A tryptophan sits in a loop of the target, a DUF1834 family protein from Planctomycetota, at a site it shares with other aromatic rings, arginines and glutamates. What should a helical minibinder of 68 residues offer such a surface? Every structure and every change in binding described here is computationally predicted, not measured.

Target sequence: MANDGGIIATIEQAMADVLKAIQHNAVDVFKTAEPWNYQIFVGEGGLEAFQKYTPFAFPRYMPPTSSSREGDGDLKQVLRFGILIGKESKVKGIARTGSATYLGISKIRDLVIAALDSWHPGEGFVCDPFHYITDEVEVDEPNRYALILYFEANLIVV

Starting binder: SEEERRRRRRAGQALILIYLRFLKRHNAADPDEVRRLAEAVENDDYSDDVRAEALALIDVLRRQLAAQ

Computed backbone of the complex, before any changes:
Amino acid sequence: MANDGGIIATIEQAMADVLKAIQHNAVDVFKTAEPWNYQIFVGEGGLEAFQKYTPFAFPRYMPPTSSSREGDGDLKQVLRFGILIGKESKVKGIARTGSATYLGISKIRDLVIAALDSWHPGEGFVCDPFHYITDEVEVDEPNRYALILYFEANLIVV
Amino acid sequence: SEEERRRRRRAGQALILIYLRFLKRHNAADPDEVRRLAEAVENDDYSDDVRAEALALIDVLRRQLAAQ
């Protein structure tokens, strides 16, 4: 059943649930996986976010760059989501690439793509499966690294 | 400690800029969100340079919303 936030909030939560379930060597990859909200990034929580939430994953809806009808009059929309993933390490230089005993963001990125590429949010959504598009570096520091991964699906309004 | 508090402030300040840049890049903000972020930038303990960049980004977000 859709919540009061509609289709967008429901998909954000569904993505967060998938991300929460990702494991590597039988251990959860993310301490924190939840829809992106402003309180994570501001106030006392935002001041401590890497330490408090690491490793984290925060999915967030992005509006389409344009909307248009198809040539036959059907309304077509692209659902776009960005997922901010980040990790902080106590050892300098391993947050991105990891080591033999430490899971770095580069590997975590691969695990997220494996979980969400060709993923469908479930019954009640008339959309294509989501597809990985690209990613962007947001933080590149000695002890912390963060990426935003982009996923898209086509939605035909039912 | 003061050094620990200063370190935490710098880390949080970096995340608020990520948020604002993301909203600007993707035209993803709504009016309530921009209002709450502006209040946080004005009221929370940010360094002068982070506050200045955040306010500039908030001005851009307001213009993006007005153009819709």

At the outset, the binder's first helix lays Leu15, Tyr19 and Phe22 across a patch that includes target Trp36, Phe41 and Phe50, while its second helix meets target Tyr38. Each step mutates the baseline, the best design so far, and is judged against it.

Step 1. What happens when L15Y/A28W puts large rings in the first helix and the loop after it?

Result: The pair is strongly disfavored by the calculation and is dropped. Binder Leu15 normally rests against target Phe41, Ala49 and Phe50, while binder Ala28 touches target Pro63 and hydrogen-bonds through its backbone to Arg60. The variant cannot be placed reliably, so crowding at either position is only a guess.

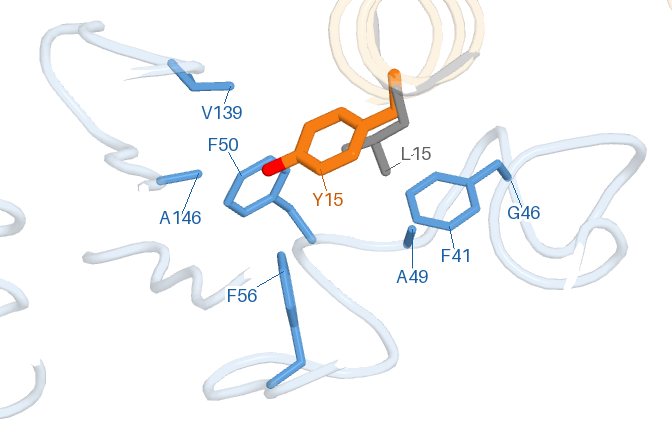
L15Y overlaid on the starting pose near target Phe41, Ala49 and Phe50, with the old side chain gray, the new one orange and target residues blue. Each close-up shows one of several predicted models, with close polar atoms joined by dashes; only those that persist from model to model count as bonds in the text.

Step 2. How does the binder fare with I16L/Y46W, in the first helix and the loop beyond the second?

Result: It is predicted to bind far more tightly and becomes the baseline. Binder position 16 shifts from target Val42 to Phe41, and binder Trp46 settles against target Leu47, where the tyrosine only grazed the surface. The first helix also picks up target Glu48, Phe50 and Gln51. Better packing plausibly outweighs the hydrogen bonds lost to target Tyr150 and Gly43, though neither mutation can claim the credit alone.

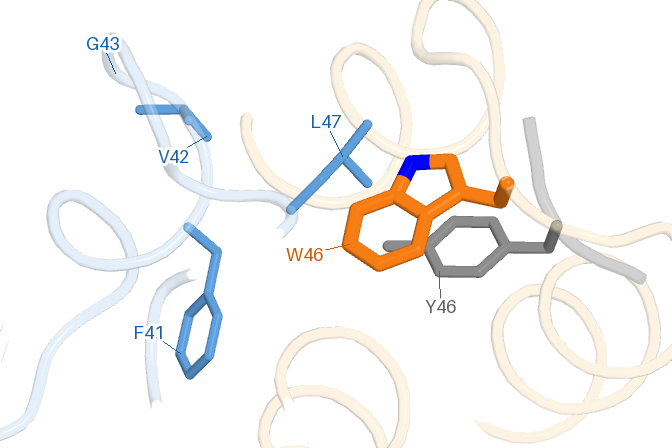
Y46W beside target Phe41, Val42, Gly43 and Leu47.

Step 3. What does Q13E/Y19F do, adding a charge and removing a hydroxyl in the first helix?

Result: The design ranks higher, and both mutations are kept. Binder Phe19 still lies against target Trp36, Asn37 and Phe41, but gives up the tyrosine's hydrogen bonds to target Arg60 and the Tyr38 backbone. Binder Glu33 now bonds to that backbone, perhaps compensating. Binder position 13 only brushes target Leu47 either way, so the contacts leave the gain largely unexplained.

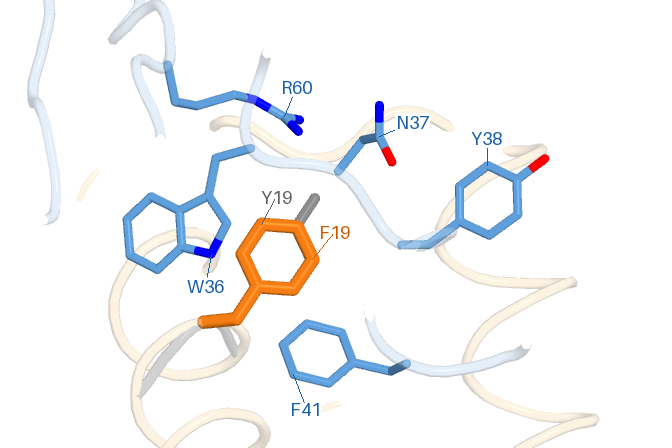
Y19F among target Trp36, Asn37, Tyr38, Phe41 and Arg60.

Step 4. How does the calculation treat L15I/E33D, a conservative swap in each contacting helix?

Result: Predicted binding is much weaker, and the baseline stands. Binder Ile15 keeps the target phenylalanines but loses Ala49. Binder Asp33 retains the salt bridge to target Arg60 but neither touches nor hydrogen-bonds to Tyr38. Isoleucine branches closer to the backbone and aspartate is shorter, so either may lack the necessary reach.

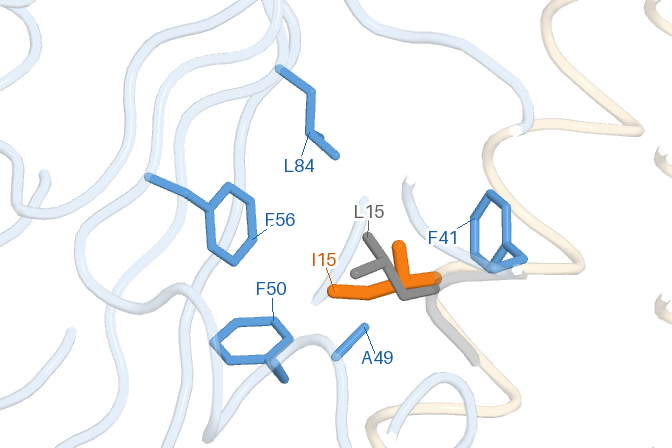
L15I with target Phe41, Ala49, Phe50 and Phe56.

Step 5. What follows from E13I/W46H, which makes a helix position greasier and a loop ring smaller?

Result: This variant ranks far lower and is set aside. Binder Ile13 remains at the fringe of target Leu47, while binder His46 has no lasting contact to replace the tryptophan's. Binder Asp44 picks up target Leu47, but the salt bridge from binder Arg8 to target Glu48 disappears. Losing the broad indole ring may loosen this end of the interface.

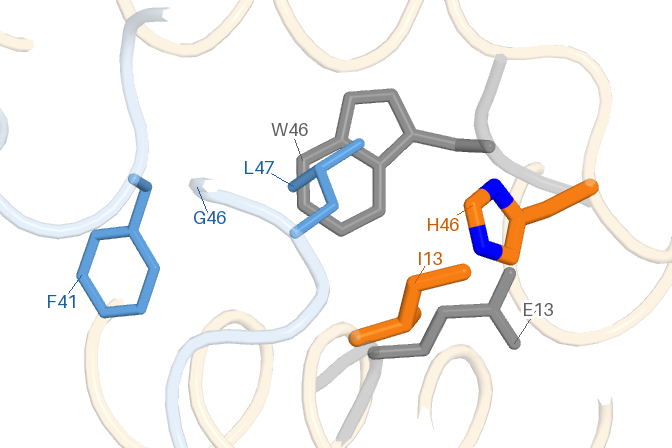
W46H and E13I near target Phe41, Gly46 and Leu47.

Step 6. And A29E/W46M, with an acid in one loop and a flexible hydrophobic chain in another?

Result: It is a much poorer predicted binder, so neither mutation stays. Binder Met46 still meets target Leu47. Binder Glu29 finds no stable partner, where alanine skimmed target Arg60, and the hydrogen bonds from binder Ala28 to target Arg60 and from binder Glu33 to target Tyr38 vanish. A disturbed loop or the missing ring could be responsible.

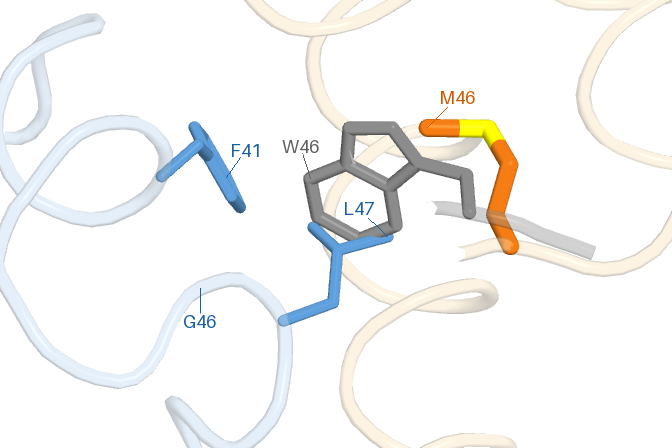
W46M alongside target Phe41, Gly46 and Leu47.

Step 7. What if F19L/F22Y changes both phenylalanines of the first helix?

Result: The pair is predicted to diminish binding sharply and is discarded. Binder Leu19 keeps the same neighbors, while binder Tyr22 holds target Trp36, Met62 and Ile148 but leaves Arg60. Binder Arg25 loses its salt bridges to target Glu136 and Glu138, and binder Arg8 trades target Glu48 for Glu88. Changes so far apart suggest that the helix sits differently.

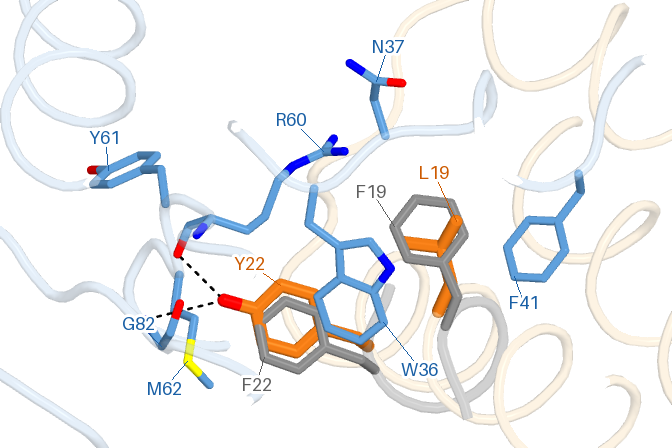
F22Y and F19L facing target Trp36, Phe41, Arg60 and Met62.

Step 8. Where does I18V/F19Y land, trimming one side chain and restoring its neighbor's hydroxyl?

Result: It ranks about level with the baseline, which is retained. Binder Val18 touches target Trp36 and Glu138, as isoleucine does. Binder Tyr19 regains its hydrogen bonds to target Arg60 and the Tyr38 backbone, while binder Glu33 loses its bond to that backbone. The exchange appears roughly even.

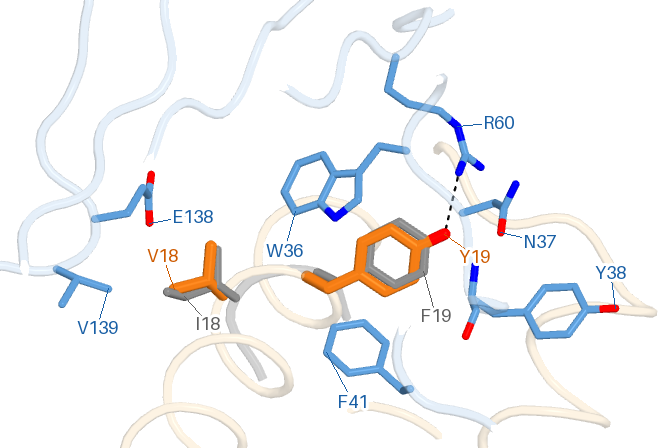
F19Y and I18V with target Trp36, Tyr38, Arg60 and Glu138.

Step 9. What comes of A11G/R36A/A40L/D44G, which mostly reshapes the second helix and the loop after it?

Result: The set is favored by the calculation and forms the new baseline. Binder Leu40 spans target Tyr38, Phe41 and Val42, where alanine scarcely reached Val42, and binder Ala36 still touches target Tyr38. Binder Gly11 largely releases target Phe50 and Arg144, and binder Gly44 gives up a faint contact with target Phe41. Meanwhile, binder Arg7 gains target Asn143 and a backbone hydrogen bond to Arg144. The leucine's hydrophobic coverage is an attractive explanation, but it is not tested alone.

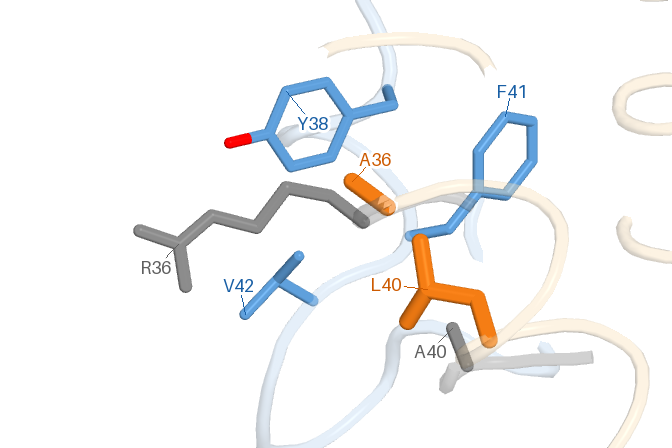
A40L and R36A against target Tyr38, Phe41 and Val42.

Step 10. How does R9Q/G11Y/F22W/R25H play out along the first helix?

Result: The calculation disfavors it heavily, and the baseline holds. Binder Gln9 meets target Leu47, binder Tyr11 reaches target Phe50, Glu141 and Arg144, and binder Trp22 adds target Leu84. However, binder His25 forfeits the salt bridges to target Glu136 and Glu138, binder Arg7 loses its hold, and binder Arg8 approaches the like-charged target Arg144. Extra packing apparently cannot pay for poorer charge pairing.

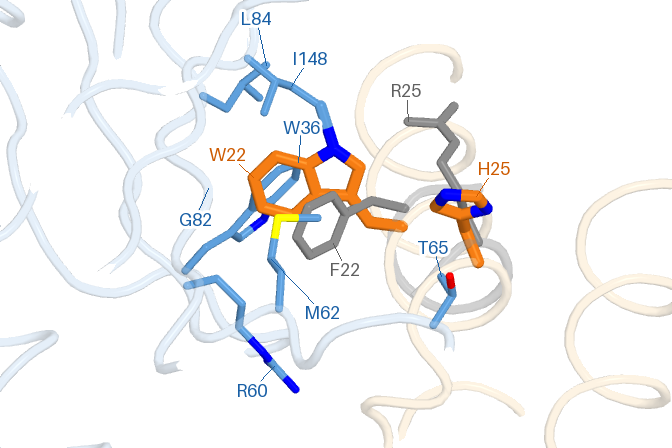
F22W and R25H near target Trp36, Met62, Thr65 and Leu84.

Step 11. What about R7E/R9Y/I18Y/F19H on the same helix?

Result: Binding is predicted to be far weaker, and nothing carries forward. Binder Glu7 pairs with target Arg144 but nears the negative Glu141. Binder Tyr9 leans on target Leu47 and Glu48, and binder Tyr18 adds target Ile148. Binder His19 hydrogen-bonds to target Trp36 but loses Tyr38, while binder Phe22 and Leu40 part from target Trp36 and Tyr38, respectively. A polar ring or added bulk may unsettle this aromatic cluster.

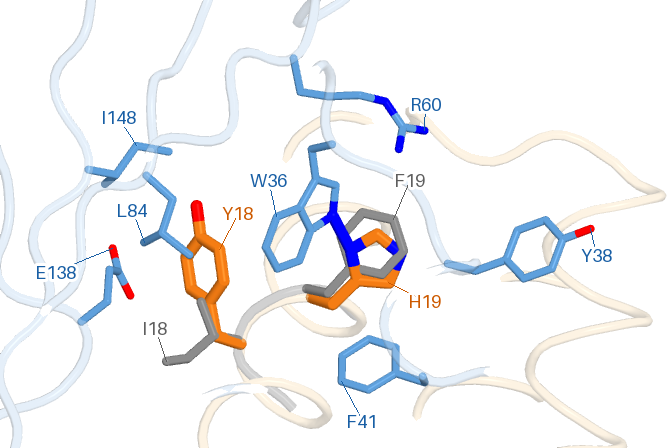
F19H and I18Y among target Trp36, Tyr38, Phe41 and Ile148.

Step 12. What is the effect of I18V/D45N, pairing the smaller helix residue with a neutralized loop acid?

Result: Predicted binding is essentially unchanged, and so the baseline remains. Binder Val18 keeps target Trp36, Leu84 and Glu138, and binder position 45 hardly reaches target Leu47 in either form. Together with step 8, this suggests that valine can stand in for isoleucine.

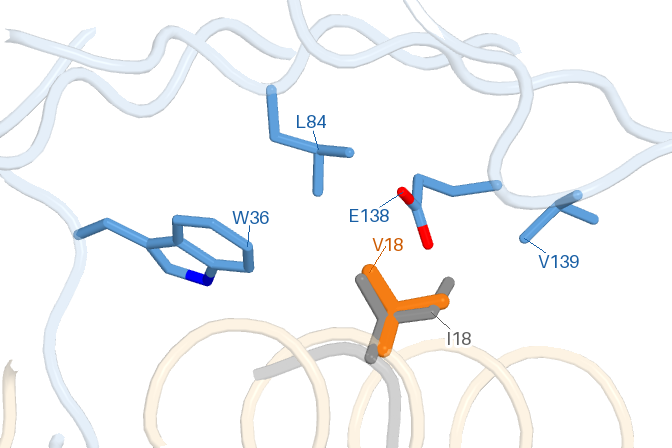
I18V beside target Trp36, Leu84, Glu138 and Val139.

Step 13. How does N27R/A36T compare, with mutations in the first loop and the second helix?

Result: It ranks about the same and is not adopted. Binder position 27 stays on the margin of target Pro63, and binder Thr36 meets target Tyr38 as alanine does. Binder Leu40 slips off target Phe41 at no evident net cost.

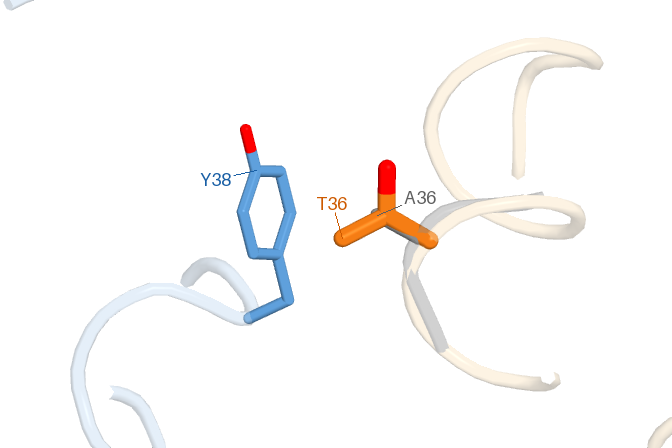
A36T next to target Tyr38.

Step 14. What happens when E13D/I18M shortens one side chain of the first helix and lengthens another?

Result: The design ranks much lower and is left behind. Binder Asp13 loses even a passing touch with target Leu47. Binder Met18 leaves target Trp36 for Phe50 and Val139, and binder Trp46 moves from target Leu47 to Gly46. Either displacement could contribute.

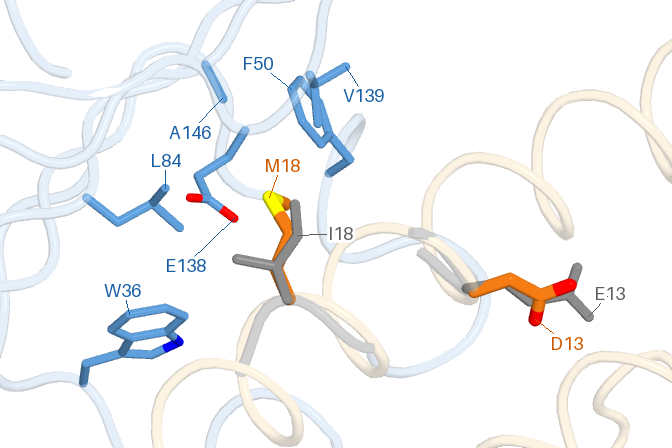
I18M and E13D with target Trp36, Phe50, Leu84 and Val139.

Step 15. What if that methionine comes with a mutation at the helix's end, as I18M/H26Q?

Result: This is a poorer predicted binder, and the baseline stays. Binder Gln26 preserves the histidine's contact with target Met62 and adds a hydrogen bond to target Arg80. Binder Met18 again abandons target Trp36, now gaining Val139 and Ala146. The repeated loss casts suspicion on methionine, although neither step isolates it.

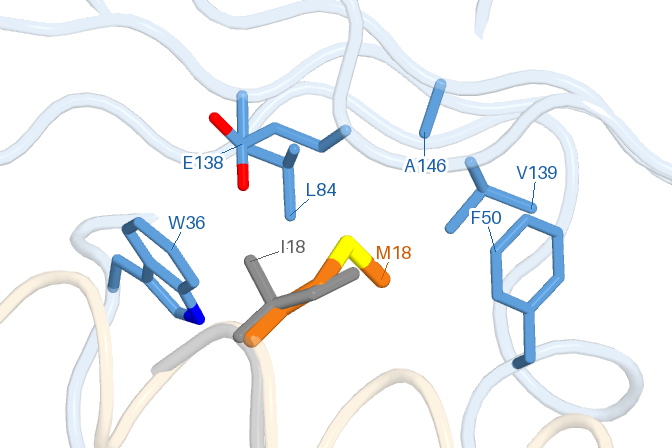
I18M near target Trp36, Leu84, Val139 and Ala146.

Step 16. What does R7E/P31A bring, reversing a charge in the first helix and replacing a proline in the second?

Result: The calculation shows no real preference, so the baseline is kept. Binder Glu7 retains the backbone hydrogen bond to target Arg144, adds a salt bridge to it and hydrogen-bonds to Asn143. Repulsion from target Glu141 may cancel those gains. Binder position 31 has no persistent target contact either way.

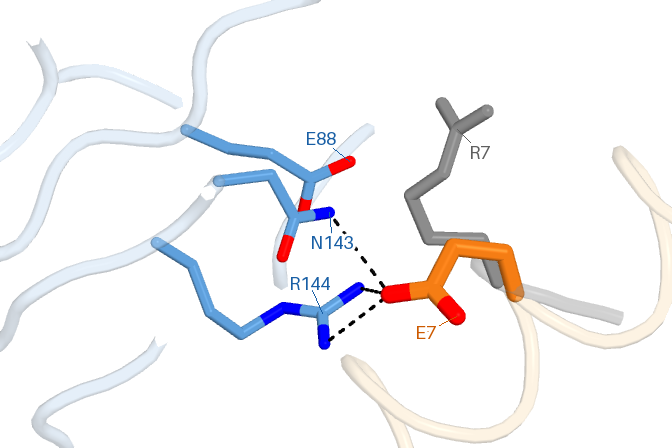
R7E with target Glu88, Asn143 and Arg144.

Step 17. How does R25Y/L40F do, with a new aromatic ring on each contacting helix?

Result: It is predicted to bind more weakly and is not kept. Binder Tyr25 finds nothing to replace the arginine's salt bridges to target Glu136 and Glu138. Binder Phe40 holds target Phe41 and Val42 but loses Tyr38, and binder Leu15 loses target Ile40. Both lost charge pairing and a poorer fit are plausible causes.

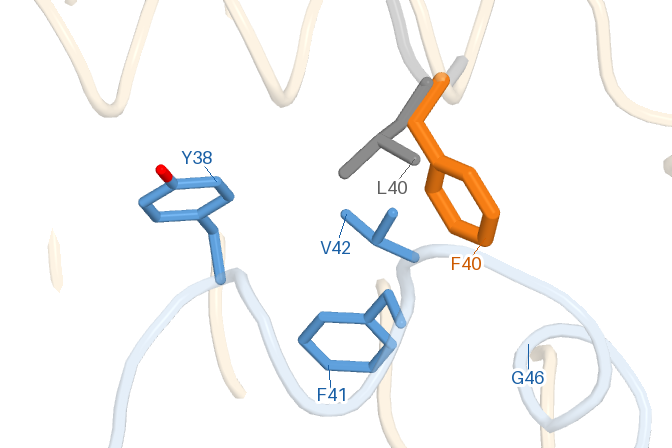
L40F beside target Tyr38, Phe41, Val42 and Gly46.

The best design overall is the one from step 9, carrying A11G/Q13E/I16L/Y19F/R36A/A40L/D44G/Y46W. It is predicted to bind far more tightly than the start, and its interface is modelled with confidence.

Final binder: SEEERRRRRRGGEALLLIFLRFLKRHNAADPDEVRALAELVENGDWSDDVRAEALALIDVLRRQLAAQ

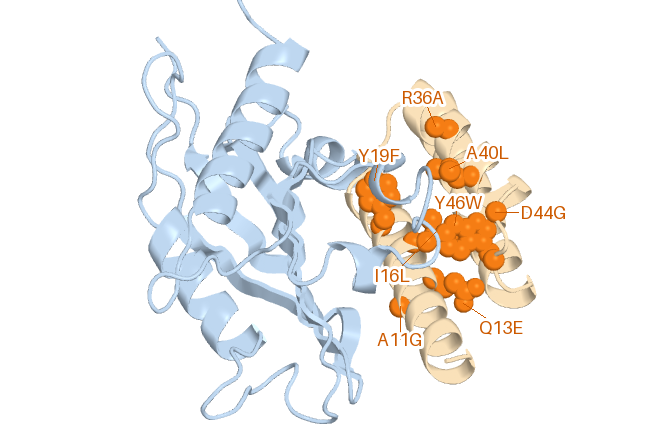
The final complex, with the target pale blue, the binder pale orange and side chains that differ from the start as orange spheres.

What, then, does this target want? The predictions favor a closely fitted hydrophobic face on the binder's first helix. Binder Leu15 and Leu16 lie against target Phe41, and isoleucine or valine at 18, phenylalanine or tyrosine at 19, and phenylalanine at 22 gather around target Trp36. Beyond that helix, the predictions favor binder Leu40 across target Tyr38, Phe41 and Val42, and binder Trp46 on target Leu47. Around this core, the favored designs keep long charged side chains: binder Arg8 for target Glu48, binder Arg25 for target Glu136 and Glu138, and binder Glu33 for target Arg60. Binder positions 7, 27, 31, 36 and 45 appear more forgiving.

Because the mutations come in groups, the cautions are inferences. The predictions argue against isoleucine or tyrosine at binder position 15, methionine or tyrosine at 18, leucine or histidine at 19, larger rings at 22, phenylalanine at 40, a shorter acid at 33 and smaller residues at 46. Every variant that loses the salt bridges of binder Arg25 ranks lower, even when it gains contacts elsewhere.